Nanobody mutations against a tautomerase family protein

The site on this tautomerase family protein poses a problem of mixed chemistry. Acidic and basic side chains lie among nonpolar ones, mostly along helices, with a loop and a strand alongside. A binder has to cover the nonpolar surface without stranding charges that water would otherwise solvate. Here the binder is a 113-residue nanobody.

Target: MPVVRISIRKDLKRETKLAISDAVHRALVEEFKIPDADFWHIIDEVEPGNIIFPKEYLGVQHGENLTIVNICAAAGRTPEIKRNLFKAIHRYATANQTEVPGNDICVFLQENNGLTDYSWGNGEVQLPPHLLAKLKEMEAAK

Starting nanobody: QVQLQESGGGLVQAGGSLRLSCAASGNISSITRMGWYRQAPGKEREFVAAIYGDGNAKYADSVKGRFTISRDNAKNTVYLQMNSLKPEDTAVYYCASGLTVYWGQGTQVTVSS

Co-folded model of the target and the binder:
């Protein structure tokens, strides 16, 4: 279910962009326990100069190759699991490419209710069977 | 940008073994997620196995314990060792790079009963 959007400089190597995409997916599989086949990635190639950010923010120094990873995912995971996700993304992304150093990988998690906040097409909400049962239970308790 | 070439398919008796290979051009060693998928006639393509740059592997439940994915960095090649083959393993097997960004052309595996 998670939807990933990676905003990255157009002039970086395609290998770099794909390595970061792979790293985010692996971190989600391992830390968020999503299925291996469940990936929704957009790689937004941005013209140099169109990612605008402070050189320093809350003690972090940023370079010219700053990359923003937005993850839309269901709520309900603990702060510890989320911190482990951020650490895993950092570890896997920096192990597999060098153009974007770890201090330039910014990750933002955007949460929703995981039940009624997705439409995968046709103007309808589709849910796997275990979540459909949960939604029916919630609606019956009204 | 990336080309993937599968080989090693063929006809095999049930209970037998095959080893599939996927050679990547331009790939260097270790780097990205590589995977195997399969498609039987009249069915949707399905996930079989994936391997990451550090050798960590994931498997579909239907093949766990029978199939092993591995890689040879010196040859830029990913392998699928298929043991204890069953007629239901009959399919075209496809190699894929990353999150299925690049595909090979497929290799036929036929398991006779």
């Amino acid at each position: 279910m998670p939807v990933v959007r990676i905003s990255i400089r157009k002039d970086l190597k395609r290998e770099t962009k794909l390595a970061i995409s792979d790293a985010v997916h692996r971190a989600l599989v391992e830390e968020f326990k999503i299925p291996d086949a469940d990936f929704w990635h957009i790689i937004d190639e941005v013209e140099p100069g169109n990612i605008i950010f402070p050189k320093e923010y809350l003690g972090v120094q940023h370079g010219e190759n700053l990359t923003i990873v937005n993850i839309c995912a269901a709520a309900g995971r603990t702060p510890e699991i989320k911190r482990n996700l951020f650490k895993a993304i950092h570890r896997y992304a920096t192990a597999n490419q060098t153009e974007v150093p770890g201090n330039d990988i910014c990750v933002f998690l955007q949460e929703n209710n995981g039940l009624t906040d997705y439409s995968w097409g046709n103007g309808e909400v589709q849910l796997p069977p275990h979540l459909l049962a949960k939604l029916k239970e919630m609606e019956a308790a009204k | 940008q990336v080309q993937l070439q599968e080989s090693g398919g063929g006809l095999v008796q049930a209970g037998g073994s095959l080893r599939l290979s996927c050679a990547a051009s331009g790939n260097i060693s270790s780097i990205t997620r590589m995977g195997w998928y399969r498609q039987a006639p009249g069915k949707e393509r399905e996930f079989v196995a994936a391997i990451y740059g550090d050798g960590n592997a994931k498997y579909a439940d239907s093949v766990k314990g029978r199939f092993t994915i591995s890689r040879d960095n010196a040859k830029n090649t990913v392998y699928l060792q298929m043991n204890s083959l069953k007629p239901e393993d009959t399919a075209v097997y496809y190699c894929a790079s990353g999150l299925t960004v690049y595909w090979g052309q497929g290799t036929q595996v036929t398991v006779s009963s």

All structures and binding outcomes below come from prediction, and none is measured. Residues are numbered sequentially along each chain, not by an antibody scheme.

In the starting model, CDR3 Leu99 lies against the target's His25, Phe39 and His41, Thr100 rests on Phe39, and Tyr102 hydrogen-bonds to Arg14. In CDR2, Tyr52 leans on the target's Arg26 and Asp54 forms a salt bridge with it. The binder's Lys58 and framework Phe47 touch target Asp36. This design is the first running best.

Variant 1. The interaction made by the Asn56Asp/Tyr102Phe variant is predicted to roughly keep the strength of the running best. CDR2 Asn56 only grazes the target's Arg26 and Glu30, whereas aspartate forms a salt bridge with Arg26. Phe102 lacks the hydroxyl that reaches target Arg14 and makes no steady contact. The pose also shifts, bringing CDR1 against the target's Glu15 and Asn96, so gains and losses may cancel. Neither mutation is kept.

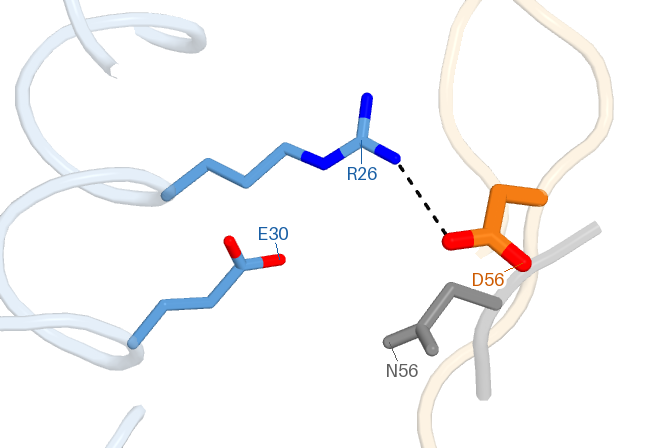
Asn56Asp beside target Arg26 and Glu30, with the old side chain in gray, the new one in orange and target residues in blue. The close-ups each come from a single predicted structure, whose polar contacts are dashed; only those that persist from model to model count as bonds in the text.

Variant 2. Against the running best, Asp54Leu/Leu99Ser likely loses heavily on predicted binding. The model finds no reliable placement for the nanobody. Leucine cannot reproduce the salt bridge from Asp54 to target Arg26, and serine is small and polar where Leu99 covers the target's His25, Phe39 and His41. Either loss could be responsible, and both mutations are dropped.

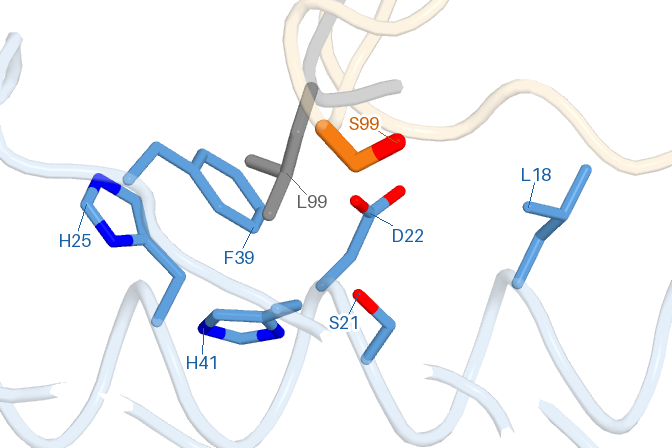
Leu99Ser among target residues including His25, Phe39 and His41.

Variant 3. In this binder, Ser29Phe/Lys58Tyr boosts predicted binding. CDR1 position 29 has no lasting target contact with either side chain. In CDR2, Lys58 touches target Asp36, while tyrosine lies against the target's helical Val29 and hydrogen-bonds to Glu30. A ring tipped with a hydroxyl suits such neighboring nonpolar and acidic groups. Elsewhere, binder Ile28 meets target Glu15, Ile31 meets Asn96, and Tyr52 gains a hydrogen bond to Asp36. Tyr58 is the more obvious contributor, but it is not tested alone. Both mutations enter the running best.

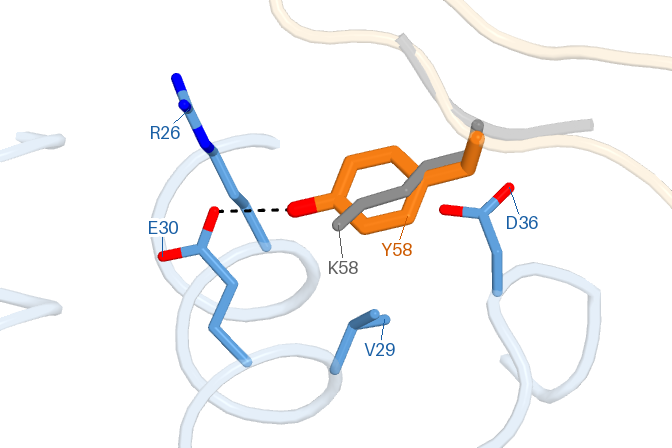
Lys58Tyr with target Arg26, Val29, Glu30 and Asp36.

Variant 4. Asn27Asp/Ile28Leu in the binder: likely a poorer binder than the running best, as modelled. In CDR1, Asn27 only brushes target Glu15, and aspartate puts a negative charge close to that carboxylate. Leu28 preserves the contact that isoleucine makes with Glu15, while binder Asn56 loses its contact with target Arg26. Repulsion is a plausible cause, although the leucine may contribute. The pair is discarded.

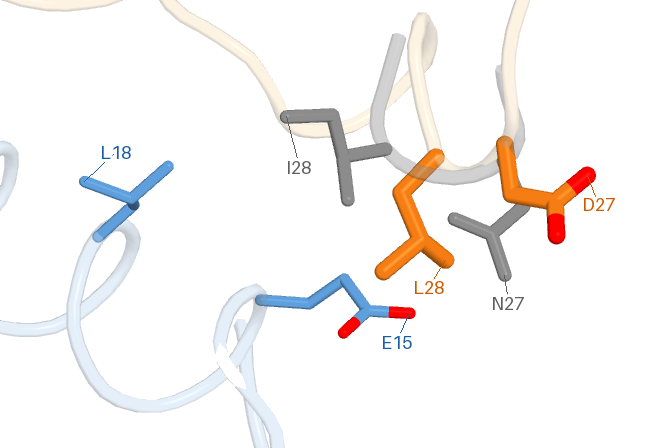
Asn27Asp/Ile28Leu near target Glu15 and Leu18.

Variant 5. The Tyr58Asp/Leu99Gln variant is predicted to lose much of its strength against the running best. No trustworthy complex emerges. Aspartate removes the ring that covers target Val29 and would bring a like charge toward Glu30. Glutamine offers a polar amide to the target's His25, Phe39 and His41 in place of leucine's hydrocarbon. Both changes could hurt, and neither is retained.

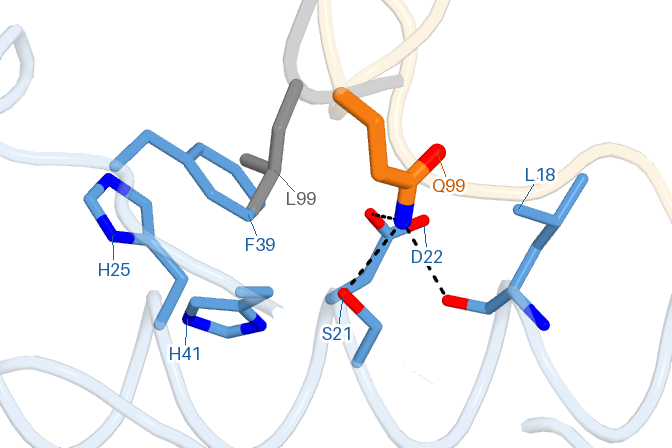
Leu99Gln with target His25, Phe39, His41 and their neighbors.

Variant 6. Against the running best, Tyr58Ile/Leu99Pro likely loses on binding by a wide computed margin. The binding mode is again uncertain. Both replacements are nonpolar, but isoleucine cannot hydrogen-bond to target Glu30, and proline has less reach toward Phe39 and constrains the CDR3 backbone. Nonpolar character alone appears insufficient for this pair of positions. The running best stands.

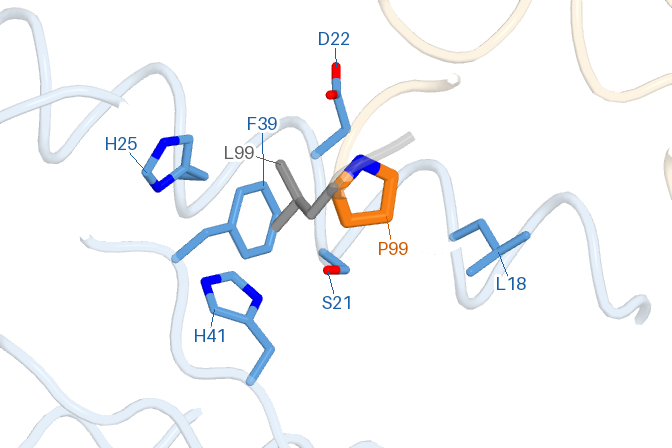
Leu99Pro facing target His25, Phe39 and His41.

Variant 7. In this binder, Ala50Gly/Thr100Ile sharply reduces predicted binding. The model cannot settle on a pose. CDR2 Ala50 makes only marginal contact with target Asp36, and Thr100 sits on Phe39 in the same target loop. Glycine may loosen the binder's backbone, or isoleucine may crowd the loop, but no new contacts are available to check either idea. Both are set aside.

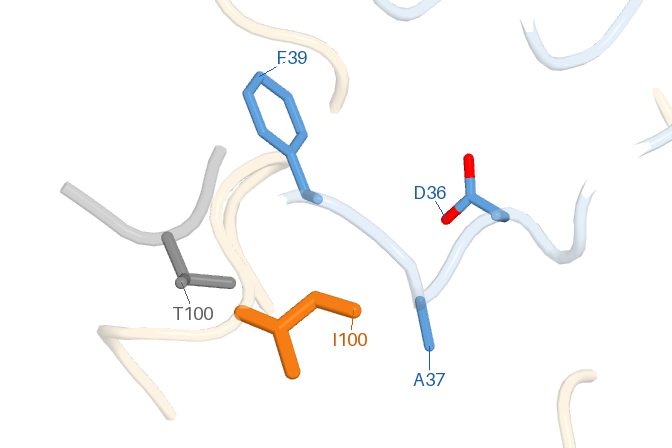
Thr100Ile beside target Asp36, Ala37 and Phe39.

Variant 8. Arg33Lys in the binder: likely a far poorer binder than the running best, by prediction. CDR1 Arg33 forms a salt bridge with target Asp36 and a backbone hydrogen bond with Asp22. Lysine retains the salt bridge, but the Asp22 bond disappears, as do the contacts of binder Ile28 with Glu15 and binder Asn56 with Arg26. Since this is a single mutation, positive charge alone is evidently not enough. Arginine's longer reach and flat guanidinium group may hold the surrounding interface in register. Arg33 stays.

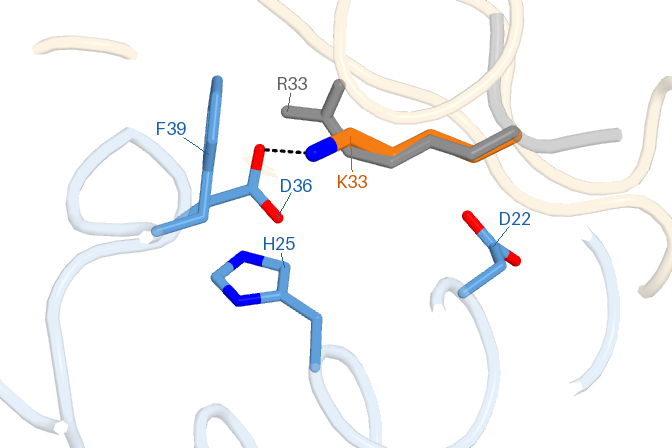
Arg33Lys with target Asp22, His25, Asp36 and Phe39.

Variant 9. The interaction made by the Asn56Gln/Tyr102Met variant is predicted to be much weaker than that of the running best. Gln56 maintains asparagine's contact with target Arg26 and adds a hydrogen bond to it. Met102 gives up the bond to target Arg14 with no steady replacement. Binder Thr100 also leaves Phe39, and Ile31 moves from Asn96 to Glu15. The disturbance to CDR3 may outweigh the new bond, though the two effects cannot be separated. Neither mutation is carried forward.

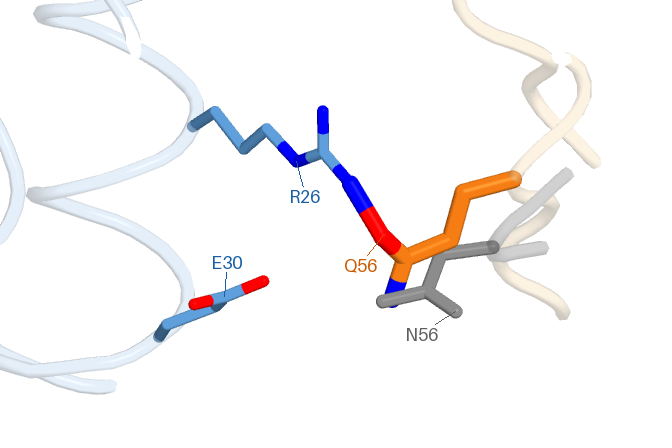
Asn56Gln next to target Arg26 and Glu30.

Variant 10. Against the running best, Tyr52Gln likely loses badly on predicted binding. Tyr52 lies against target Arg26 and hydrogen-bonds to Asp36, and with glutamine there the model gives no dependable arrangement. Glutamine can also form hydrogen bonds, so the missing feature is probably the ring, a broad, rigid surface that suits an arginine side chain. Tyr52 is retained.

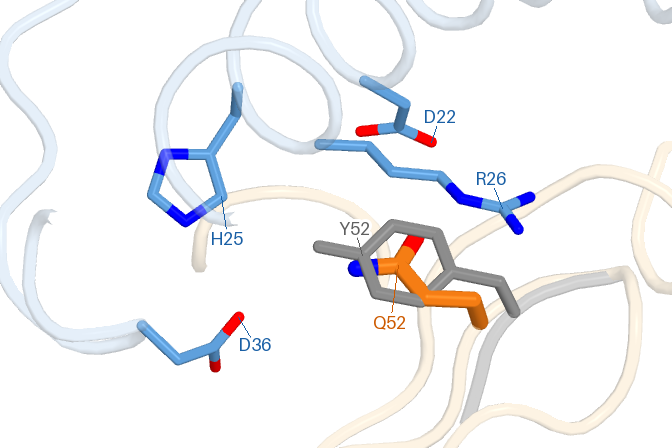
Tyr52Gln among target Asp22, His25, Arg26 and Asp36.

Variant 11. In this binder, Leu99Ser/Thr100Leu greatly reduces expected binding. The placement is unresolved. Both original residues touch target Phe39, and moving the leucine one position along CDR3 does not make up for serine at 99. Every variant lacking Leu99 so far fares very poorly, which suggests that its fit against the target's His25, Phe39 and His41 matters, although each carries a second mutation. The running best is unchanged.

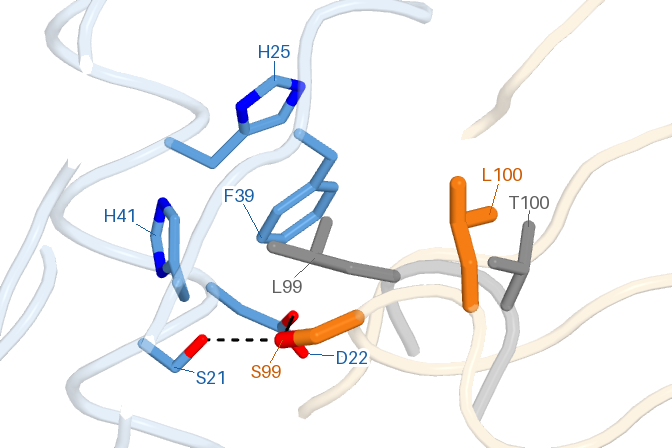
Leu99Ser/Thr100Leu near target His25, Phe39 and His41.

Variant 12. Asn56Tyr/Tyr102Phe in the binder: likely a much poorer binder than the running best, as computed. Tyr56 extends asparagine's contact with target Arg26 to include Glu30. Phe102 loses the hydrogen bond to Arg14 and only skims the target's Arg14 and Leu18, while binder Tyr52 loses its bond to Asp36. Phe102 is also present in variant 1, which ties, so the missing hydroxyl may not explain everything. The bulky Tyr56 may unsettle CDR2. Both mutations are dropped.

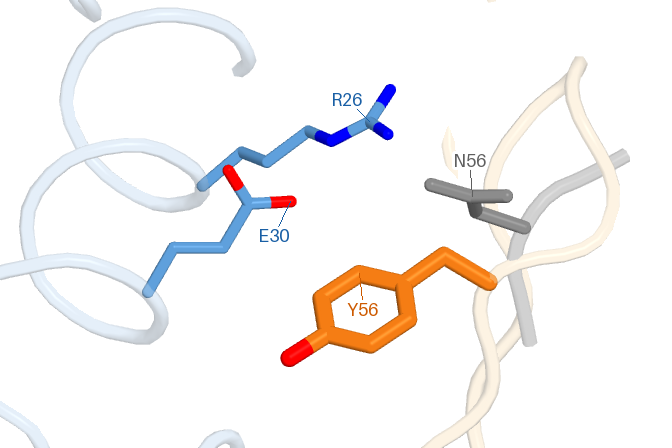
Asn56Tyr with target Arg26 and Glu30.

Variant 13. The Ile28Val variant is predicted to keep about the strength of the running best. Valine rests against target Glu15 as isoleucine does, so the extra carbon seems to add little at this CDR1 position. Ile28 remains.

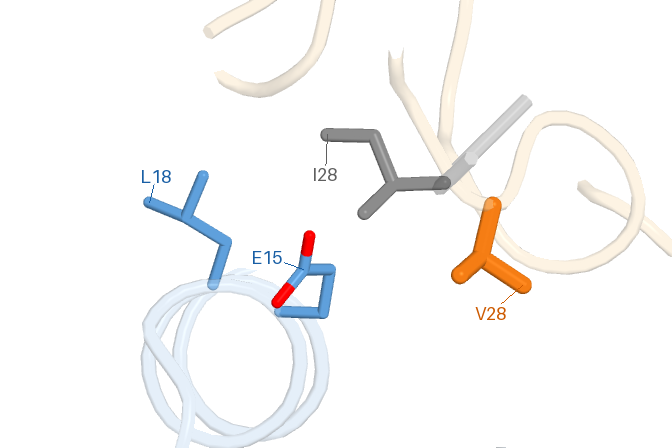
Ile28Val beside target Glu15 and Leu18.

Variant 14. Against the running best, Thr32Ser/Gly53Ser likely wins on predicted binding. CDR1 position 32 makes only slight contact with target Asp22 as either threonine or serine. In CDR2, Gly53 has no stable contact, whereas serine hydrogen-bonds to the target's helical Asn96. Binder Asn56 loses its contact with Arg26. A small hydroxyl reaching an amide plausibly explains the gain, though Ser32 may share in it. Both mutations join the running best.

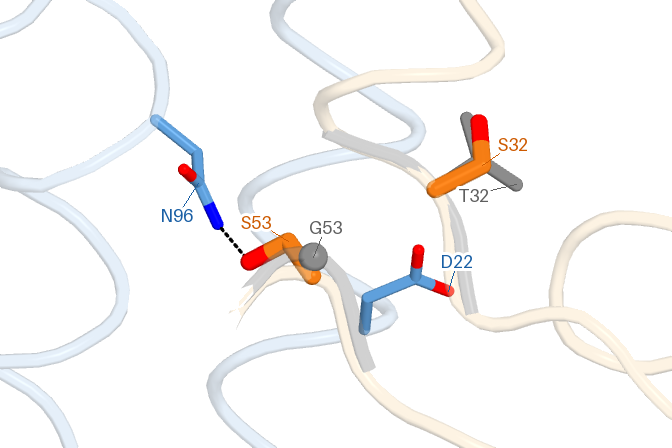
Thr32Ser/Gly53Ser with target Asp22 and Asn96.

Variant 15. In this binder, Gly98His boosts modelled binding. CDR3 Gly98 scarcely reaches target Asp22. Histidine lies against the target's Leu18 and Asp22 and hydrogen-bonds to Glu15 and Asp22. An imidazole suits this stretch of helix, offering a flat face to the leucine and polar nitrogens to the acids. Binder Ser32 now touches Ala19 and Asp22 and hydrogen-bonds to the latter. The gain comes despite lost contacts from binder Ile31 to Asn96 and from Tyr52 and Tyr58 to Asp36. His98 is kept.

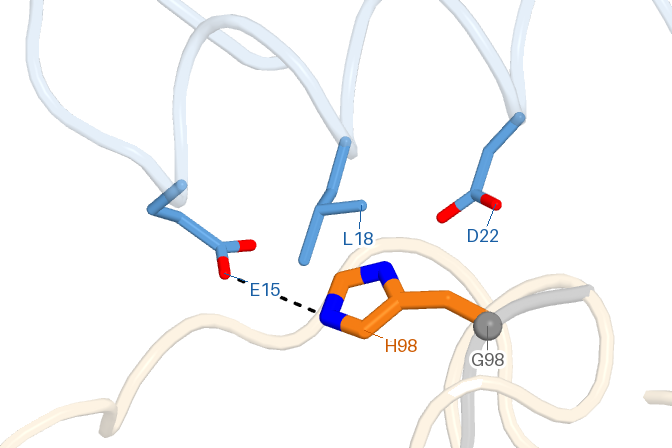
Gly98His with target Glu15, Leu18 and Asp22.

The best design overall is variant 15, carrying Ser29Phe/Thr32Ser/Gly53Ser/Lys58Tyr/Gly98His. It is predicted to bind far better than the start, and its interface is modelled with confidence.

Final nanobody: QVQLQESGGGLVQAGGSLRLSCAASGNIFSISRMGWYRQAPGKEREFVAAIYSDGNAYYADSVKGRFTISRDNAKNTVYLQMNSLKPEDTAVYYCASHLTVYWGQGTQVTVSS

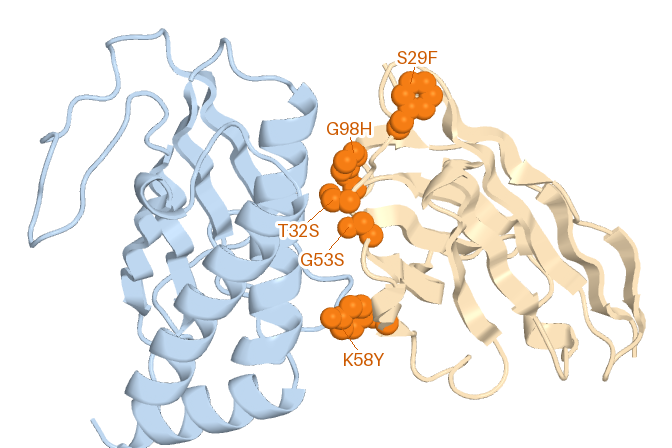
The whole final complex, with the target in pale blue, the binder in pale orange and side chains that differ from the start as orange spheres.

The predictions favor a binder whose side chains combine close packing with polar bonding. The clearest evidence, from single mutations, supports histidine at binder position 98 against the target's Glu15, Leu18 and Asp22, arginine at 33 spanning Asp22 and Asp36, and an aromatic tyrosine at 52 against Arg26. Paired mutations suggest keeping leucine at 99 on the target's His25, Phe39 and His41, with Thr100 beside it. They also point to tyrosine at 58 for Val29 and Glu30, aspartate at 54 for Arg26, small hydroxyls at 32 and 53 for Asp22 and Asn96, and, less certainly, tyrosine at 102 for Arg14. Binder position 28 accepts isoleucine or valine.

The predictions disfavor lysine at 33 and glutamine at 52. With less certainty, they argue against polar residues or proline at 99, larger aliphatic residues at 100, and acids placed near the target's Glu15 or Glu30. Extra contacts at binder position 56 bring no predicted gain in the combinations tried.